# Sequence edits to a minibinder for an IrrE N-terminal-like domain

The target is the IrrE N-terminal-like domain-containing protein from Pseudomonadota.

Target sequence: MTVKRIEMALHVQQLCAENGIMVTYQSLNDRVPRYYAQPASKLICIRPTKNTGYYVSALHELGHILGNRQSPTFSTLTRELHAWIWAKKNALVWTDTAERIMRSAMDSYGWQQRQKDIWERVTS

Starting binder sequence: NDDDDLSAASRARIRAAKKWVDEALKALGIDYKAKYSLVRLSNGRIVLVIRLRDDDGDPVTFRMIL

Co-folded model of the target and the binder:
């Protein structure tokens, strides 16, 4: 199943507009990607949504605002897991590329089998 | 109660949404401009209707509830 890049780009804009979230775009000429979210300010910084990778990264930042934030004491690992859960549940399509990007990010945070089990159980 | 069709706040939201769509299209390298129109729903909400063409040249209509 194919979702076109225009549909992905407009989906990100639709989510932002419907939820009052401001968007700042990082230039593609910048050497270091700067994806972030500021939930208190309802602001995300993302790259233009040119492909699946940039799309799921944008959804991940939206997940920090719109996803589960039940405890202010969540570890970084737990916050990242919840943001990715939200991203998968709200993506127009979740491809192998999206899964690989998510797993690479969670590997860098040192997720363990218990987080992997949570992921499989809540996103299945 | 206010303007016949639109409040100042609604006009600002519509301008912001058009700007965001234009920026997203420009970032994708799309040279032509989308065509915009508005639809007011029975519940009073505004829908921004966006008409453009996909990469294959086929017409696409996208709707954004404001």
């Amino acid at each position: 199943m194919t979702v076109k890049r225009i549909e992905m780009a407009l989906h990100v804009q639709q989510l932002c507009a419907e939820n009052g979230i401001m968007v700042t775009y990082q230039s593609l000429n910048d050497r270091v990607p700067r994806y972030y979210a500021q939930p208190a300010s309802k602001l995300i910084c993302i790259r233009p949504t040119k492909n699946t990778g940039y799309y799921v990264s944008a959804l991940h930042e939206l997940g920090h605002i719109l996803g589960n934030r039940q405890s202010p004491t969540f570890s970084t690992l737990t916050r990242e897991l919840h943001a990715w859960i939200w991203a998968k549940k709200n993506a127009l399509v979740w491809t192998d590329t999206a899964e690989r990007i998510m797993r690479s990010a969670m590997d860098s945070y040192g997720w363990q089998q218990r987080q992997k089990d949570i992921w499989e159980r809540v996103t299945s | 109660n206010d303007d016949d069709d639109l409040s100042a706040a609604s006009r600002a939201r519509i301008r912001a949404a058009k700007k965001w769509v234009d920026e997203a299209l420009k970032a994708l390298g799309i040279d032509y401009k989308a065509k915009y129109s508005l639809v007011r729903l029975s519940n009073g909400r505004i829908v921004l209707v966006i008409r453009l063409r996909d990469d294959d040249g086929d017409p696409v209509t996208f709707r954004m509830i404001l």

Every structure and every statement about binding here comes from computation; nothing has been measured in a laboratory.

## 1. V21H and L28T

Both edits fall on the binder's first helix: V21H puts an imidazole in place of a branched aliphatic chain, and L28T puts a short hydroxyl-bearing chain in place of leucine. Together they are predicted to impair binding, so the starting design stays the baseline. The model does not settle on a placement against the target for either version, which leaves no reliable contacts to compare. Both edits trade greasy side chains for more polar ones, but the contacts do not explain the result, and the two effects cannot be separated.

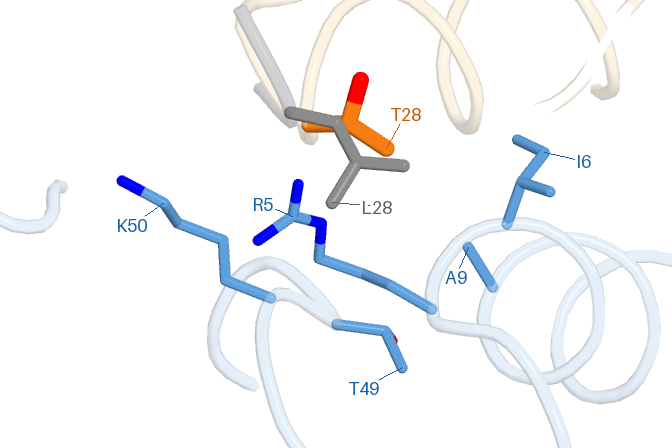
Close-up of L28T, with the old side chain in gray, the new one in orange and the target's R5, I6, A9, T49 and K50 in blue. Here and below, any dashes link polar atoms that lie close in one sampled model; some don't hold up in repeat predictions, and the text doesn't count them.

## 2. A24L and F62H

A24L enlarges a small side chain on the first helix, while F62H replaces a phenyl ring on the third strand with a smaller, more polar ring. The pair is predicted to bind worse than the baseline, which is unchanged. The binder's placement is again uncertain before and after. Added bulk at position 24 may be unwelcome, though this step alone cannot separate it from the change at 62.

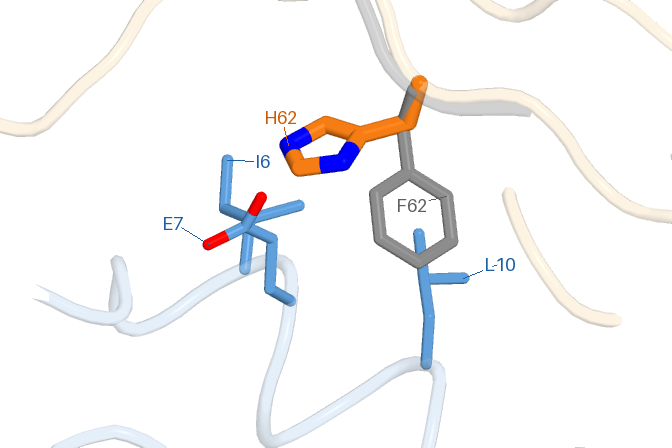
Close-up of F62H, with the old binder laid onto the new pose and the target's I6, E7 and L10 drawn.

## 3. L28K and R63E

L28K places a long, positively charged chain on the first helix, and R63E reverses a charge on the third strand. Predicted binding is about the same as the baseline's, and neither edit is carried forward. With no dependable placement in either version, the contacts cannot say whether both edits are neutral or whether one offsets the other.

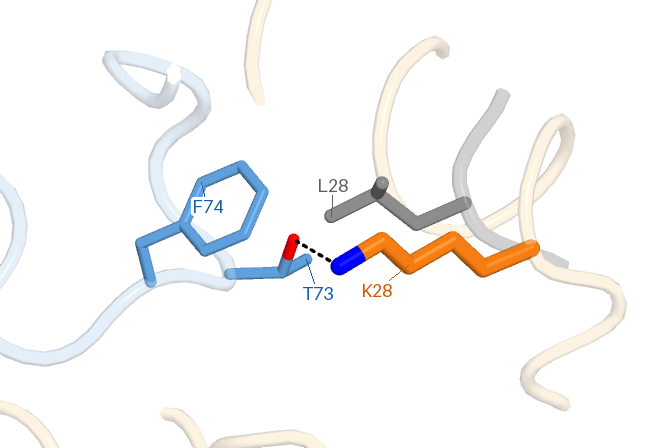
Close-up of L28K, with the old binder laid onto the new pose and the target's T73 and F74 drawn.

## 4. R53K

This edit, on the second strand, exchanges one positively charged side chain for another. It is predicted to leave binding essentially unchanged, and the baseline keeps R53. In the edited model K53 comes only marginally into contact with the target's I6; the baseline offers no trustworthy contact for comparison. Keeping the charge may be why so little changes.

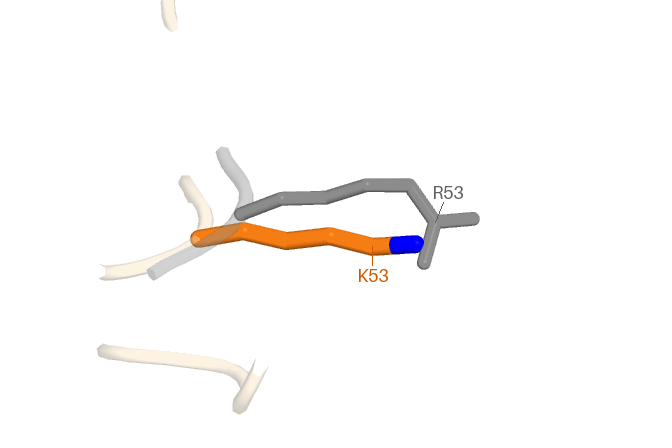
Close-up of R53K, where no target residue is close enough to be drawn.

## 5. E23W

Here a negatively charged side chain on the first helix becomes a large aromatic one. The edit is predicted to impair binding, and E23 remains in the baseline. Neither version has a well-defined placement, so no contact accounts for the drop. The swap changes both charge and size, and nothing here shows which matters.

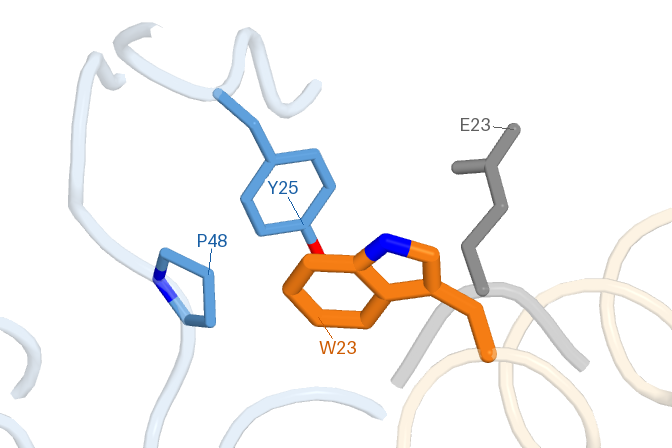
Close-up of E23W, with the target's Y25 and P48 drawn.

## 6. A24F

Position 24 on the first helix is edited again, this time from alanine to phenylalanine and with no other change. The design is predicted to bind worse, and A24 stays. The placement is still too uncertain to read contacts from. Because this edit stands alone, it supports the inference that a bulky side chain does not suit position 24.

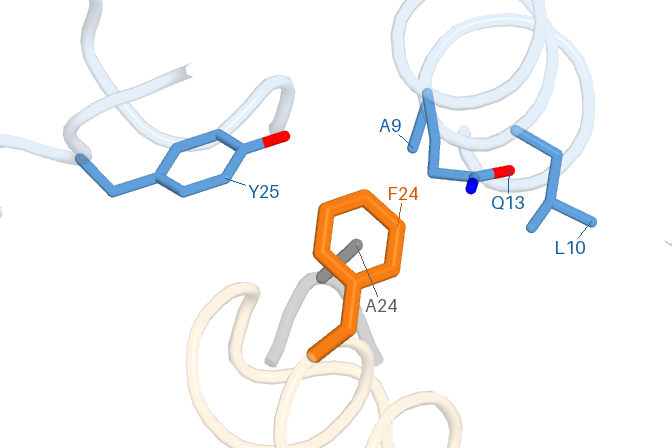
Close-up of A24F, with the target's A9, L10, Q13 and Y25 drawn.

## 7. W20Q

W20Q replaces a large aromatic side chain on the first helix with a smaller, polar amide. It is predicted to improve binding by a large margin, and Q20 enters the baseline. W20 had no reliably modelled contacts. Q20 lies lightly against the target's Q13, I21, M22 and V23, a neighbourhood that mixes polar and greasy groups. A compact side chain able to hydrogen-bond may fit there more easily than a broad indole.

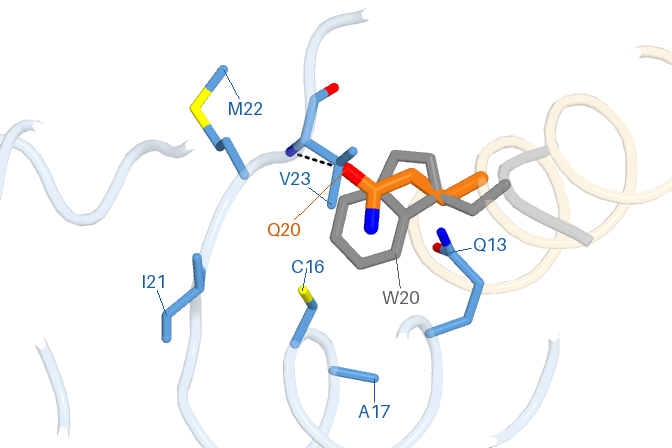
Close-up of W20Q, with the target's Q13, C16, A17, I21, M22 and V23 drawn.

## 8. I65T

On the third strand, I65T exchanges a greasy side chain for a smaller one with a hydroxyl group. The edited design is predicted to bind better, so T65 joins Q20 in the baseline. The residue's backbone hydrogen bond to the target's E18 is present both before and after. Elsewhere, the binder's L25 and Y32 gain contact with the target's I6, while I30 loses its contact there and L28 loses a backbone hydrogen bond to R5. The contacts give no clear cause; a polar side chain may simply be more at ease beside a charged glutamate.

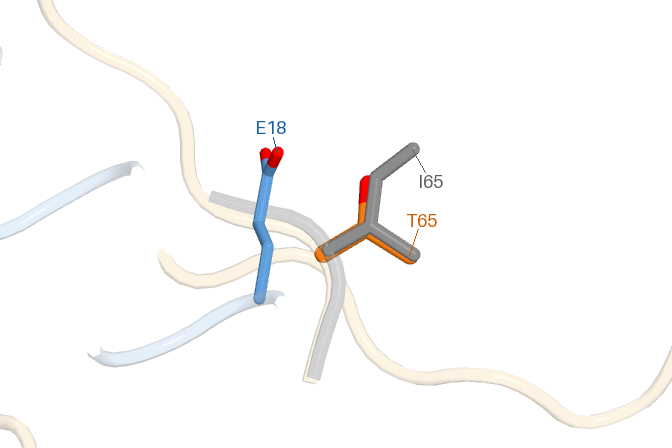
Close-up of I65T, with the target's E18 drawn.

## 9. D56W and F62K

D56W puts a large aromatic in place of an acid in the loop before the third strand, and F62K puts a charged chain in place of a phenyl ring on that strand. The combination is predicted to impair binding, and the baseline stands. D56 had formed a salt bridge with the target's K4; W56 holds no lasting contact with the target. F62 had rested against L10, H11 and Q14, and K62 keeps all but H11. Three contacts appear elsewhere, from the binder's L28 to R5, I30 to I6 and L66 to A17, while Y32 leaves I6. Losing the charge pair with K4 is a plausible cost, but the paired edits prevent a firm assignment.

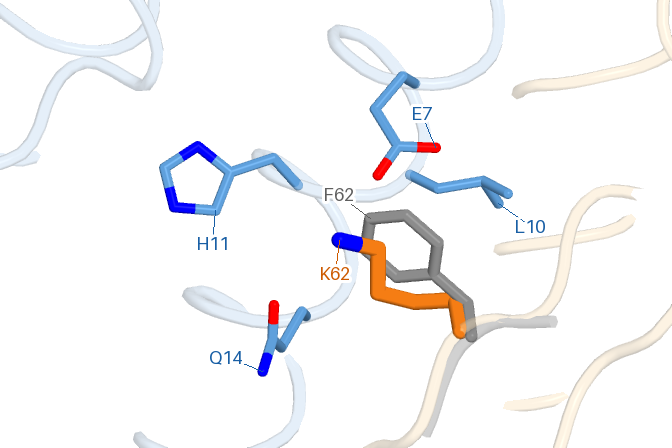
Close-up of F62K, with the target's E7, L10, H11 and Q14 drawn.

## 10. A16L and L52V

A16L lengthens a side chain on the first helix, and L52V slightly trims one on the second strand. Together they are predicted to improve binding, and both enter the baseline. A16 did not reach the target, whereas L16 lies against its M22, and the binder's Q20 now meets M22 as well. V52 keeps the contact with I6 that L52 had. The new greasy contact with M22 may help, but neither edit was tested alone.

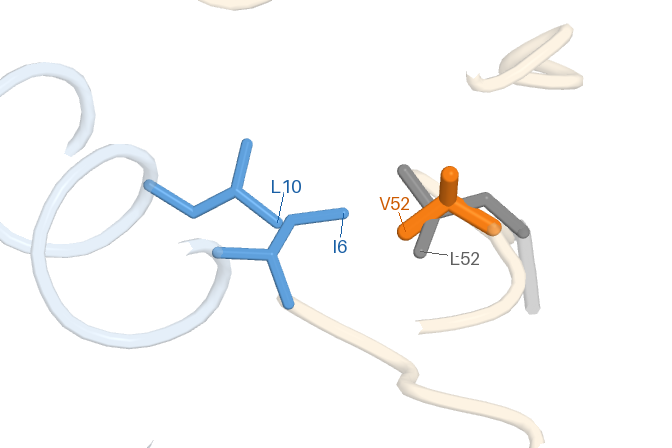
Close-up of L52V, with the target's I6 and L10 drawn.

## 11. D55Y and T65A

D55Y replaces an acidic loop residue with an aromatic one, and T65A removes the hydroxyl and methyl groups from the threonine on the third strand. This pair is predicted to bind far worse, so D55 and T65 remain in the baseline. D55 had made a salt bridge with the target's R5, and Y55 makes no stable contact. A65 keeps the backbone hydrogen bond to E18. Further losses are Q20 against M22, Y32 against I6, and the D56 salt bridge with K4. Weaker charge pairing with the target's basic residues fits the drop, though T65A may contribute.

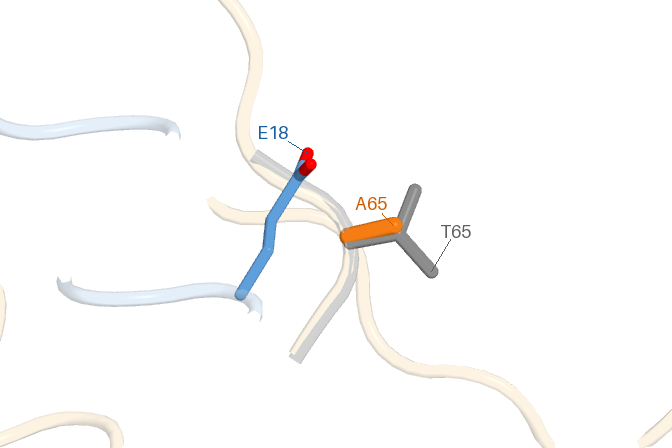
Close-up of T65A, with the target's E18 drawn.

## 12. A24V and D55W

A24V adds modest bulk on the first helix, and D55W places a large aromatic in the acidic loop. The two are predicted to impair binding, and the baseline is kept. V24 touches more of the target than A24 did, adding Y25 and P48 to Q13. W55 lies against R5 and I6 but cannot form the salt bridge D55 made with R5. The binder's V21, D54 and V60 gain contacts with L10, I6 and K4 respectively; L16 and Q20 both lose M22, and Y32 loses I6. More contact is thus not the same as better predicted binding, and the missing charge pair is one likely reason.

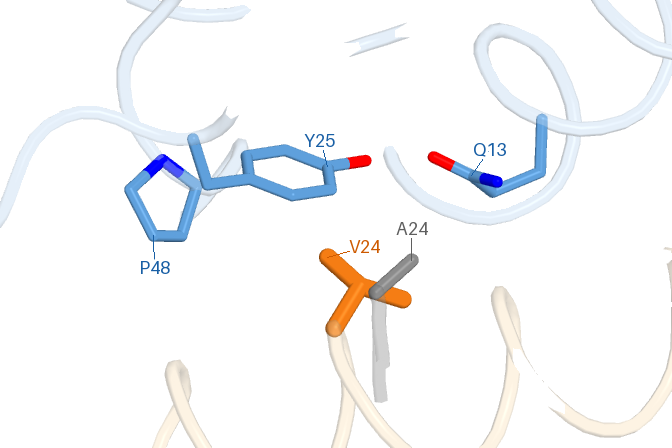
Close-up of A24V, with the target's Q13, Y25 and P48 drawn.

## 13. V60T

V60T, on the third strand, keeps a similar size but swaps a methyl group for a hydroxyl. Predicted binding is about level with the baseline, which retains V60. V60 only grazes the target's I6, E7 and L10, and T60 has no durable contact. F62 also gives up H11 and Q14. The original touch was slight, which may be why losing it costs little.

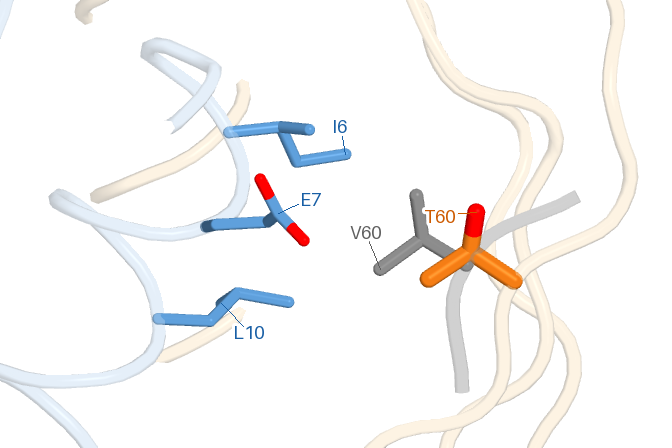
Close-up of V60T, with the target's I6, E7 and L10 drawn.

## 14. F62S

At position 62 on the third strand, F62S replaces the phenyl ring with a very small polar side chain. It is predicted to improve binding, and S62 joins the baseline. F62 lay against the target's E7, L10, H11 and Q14; S62 keeps only L10. On the first helix, Q20's side chain gains a hydrogen bond to the backbone of I21, while L28 gains a backbone hydrogen bond to R5 and contact with I6. The binder's L25, Y32 and V52 all leave I6. A large greasy ring may be a poor match for this mostly polar patch, and its removal may let the helix settle differently.

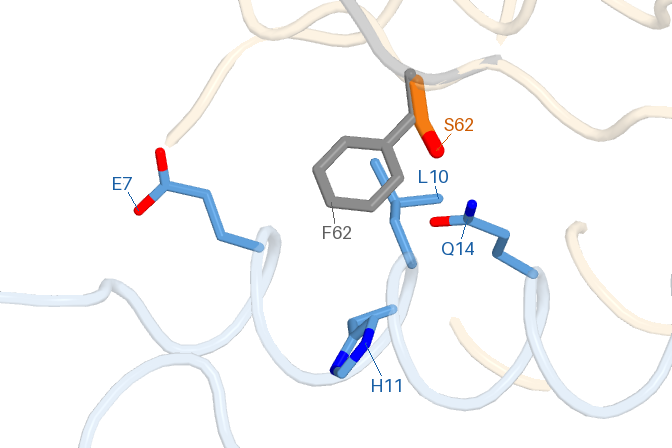
Close-up of F62S, with the target's E7, L10, H11 and Q14 drawn.

## 15. L28F

L28F exchanges a flexible aliphatic side chain on the first helix for a rigid aromatic one. The design is predicted to bind worse, and L28 is retained. L28 reaches R5, I6, P48, T49 and K50, and its backbone hydrogen-bonds to R5. F28 gives up that bond and P48, gaining A9. L25 regains I6, but Q20 loses its hydrogen bond to I21 and D56 its salt bridge with K4. The larger, stiffer ring may not fit the space leucine fills.

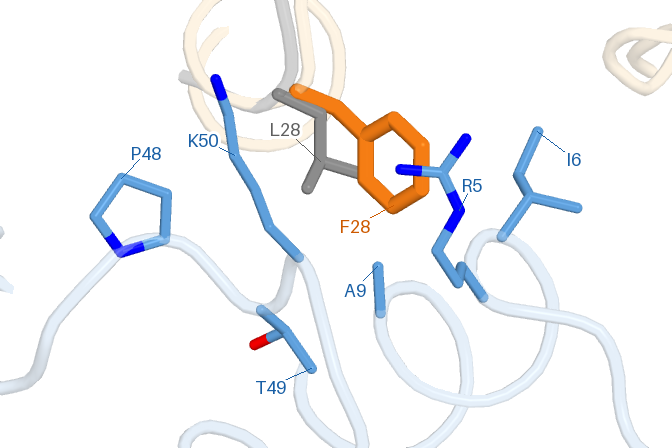
Close-up of L28F, with the target's R5, I6, A9, P48, T49 and K50 drawn.

## 16. D55L

D55L removes the charge from the acidic loop residue and leaves a greasy side chain of moderate size. It is predicted to impair binding, and D55 stays. The salt bridge with the target's R5 gives way to a faint contact with the same residue. L25, V52 and V60 all gain contact with I6, yet Q20 loses both I21 and M22, and A27 loses Y25. As the only edit in this step, it strengthens the inference that the negative charge at 55 matters.

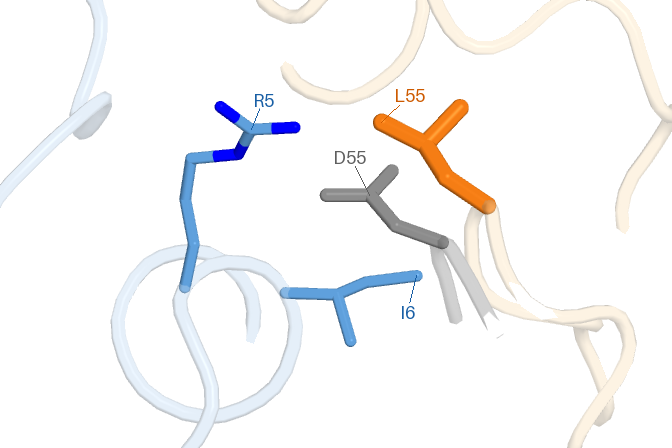
Close-up of D55L, with the target's R5 and I6 drawn.

## The final design

The best design overall is the baseline after step 14, which carries A16L, W20Q, L52V, F62S and I65T. It is predicted to bind far better than the starting design, and its modelled placement is confident.

Final binder sequence: NDDDDLSAASRARIRLAKKQVDEALKALGIDYKAKYSLVRLSNGRIVLVIRVRDDDGDPVTSRMTL

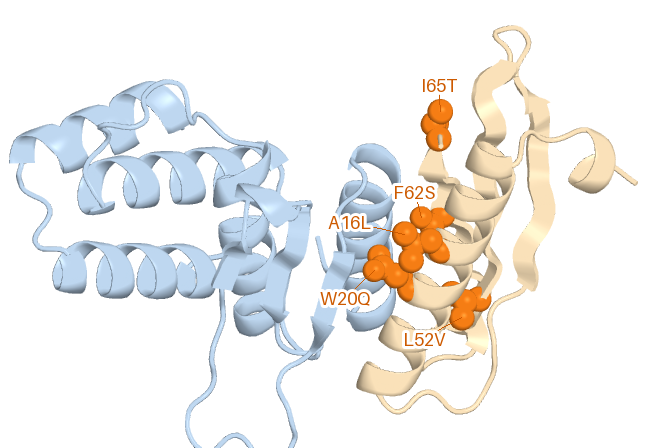
The whole final complex, with the target in pale blue, the binder in pale orange and the side chains that differ from the start shown as orange spheres.

## What this target wants from a binder

The predictions favor a binder that lays its first helix and third strand on the target and sets an acidic loop against its basic residues. On the helix, L28 is central: leucine reaches R5, I6 and the P48–K50 loop. Phenylalanine is predicted to be worse there, while threonine and lysine were tried only alongside other edits. Position 24, beside Q13, favors alanine; leucine, phenylalanine and valine all appear in designs predicted to be worse, though only phenylalanine was tested alone. Position 20 favors glutamine over tryptophan, with its side chain bonding to the backbone of I21 and V23. Leucine at 16 adds a greasy contact with M22, but its benefit is not separated from that of L52V.

The acidic stretch needs its charge. D54 and D56 pair with K4, and D55 with R5. Leucine at 55 is predicted to impair binding on its own, and tyrosine and tryptophan appear in weaker pairs. D56 probably follows the same rule, but its only replacement came with another edit.

On the third strand, a small polar residue suits position 62 better than phenylalanine, and threonine suits 65 better than isoleucine, while the backbone there bonds to E18. Position 60 tolerates valine or threonine. What to avoid, then, is bulk at 24, loss of charge at 55, and the assumption that more contacts mean stronger binding: several edits here gain contacts and are still predicted to bind worse.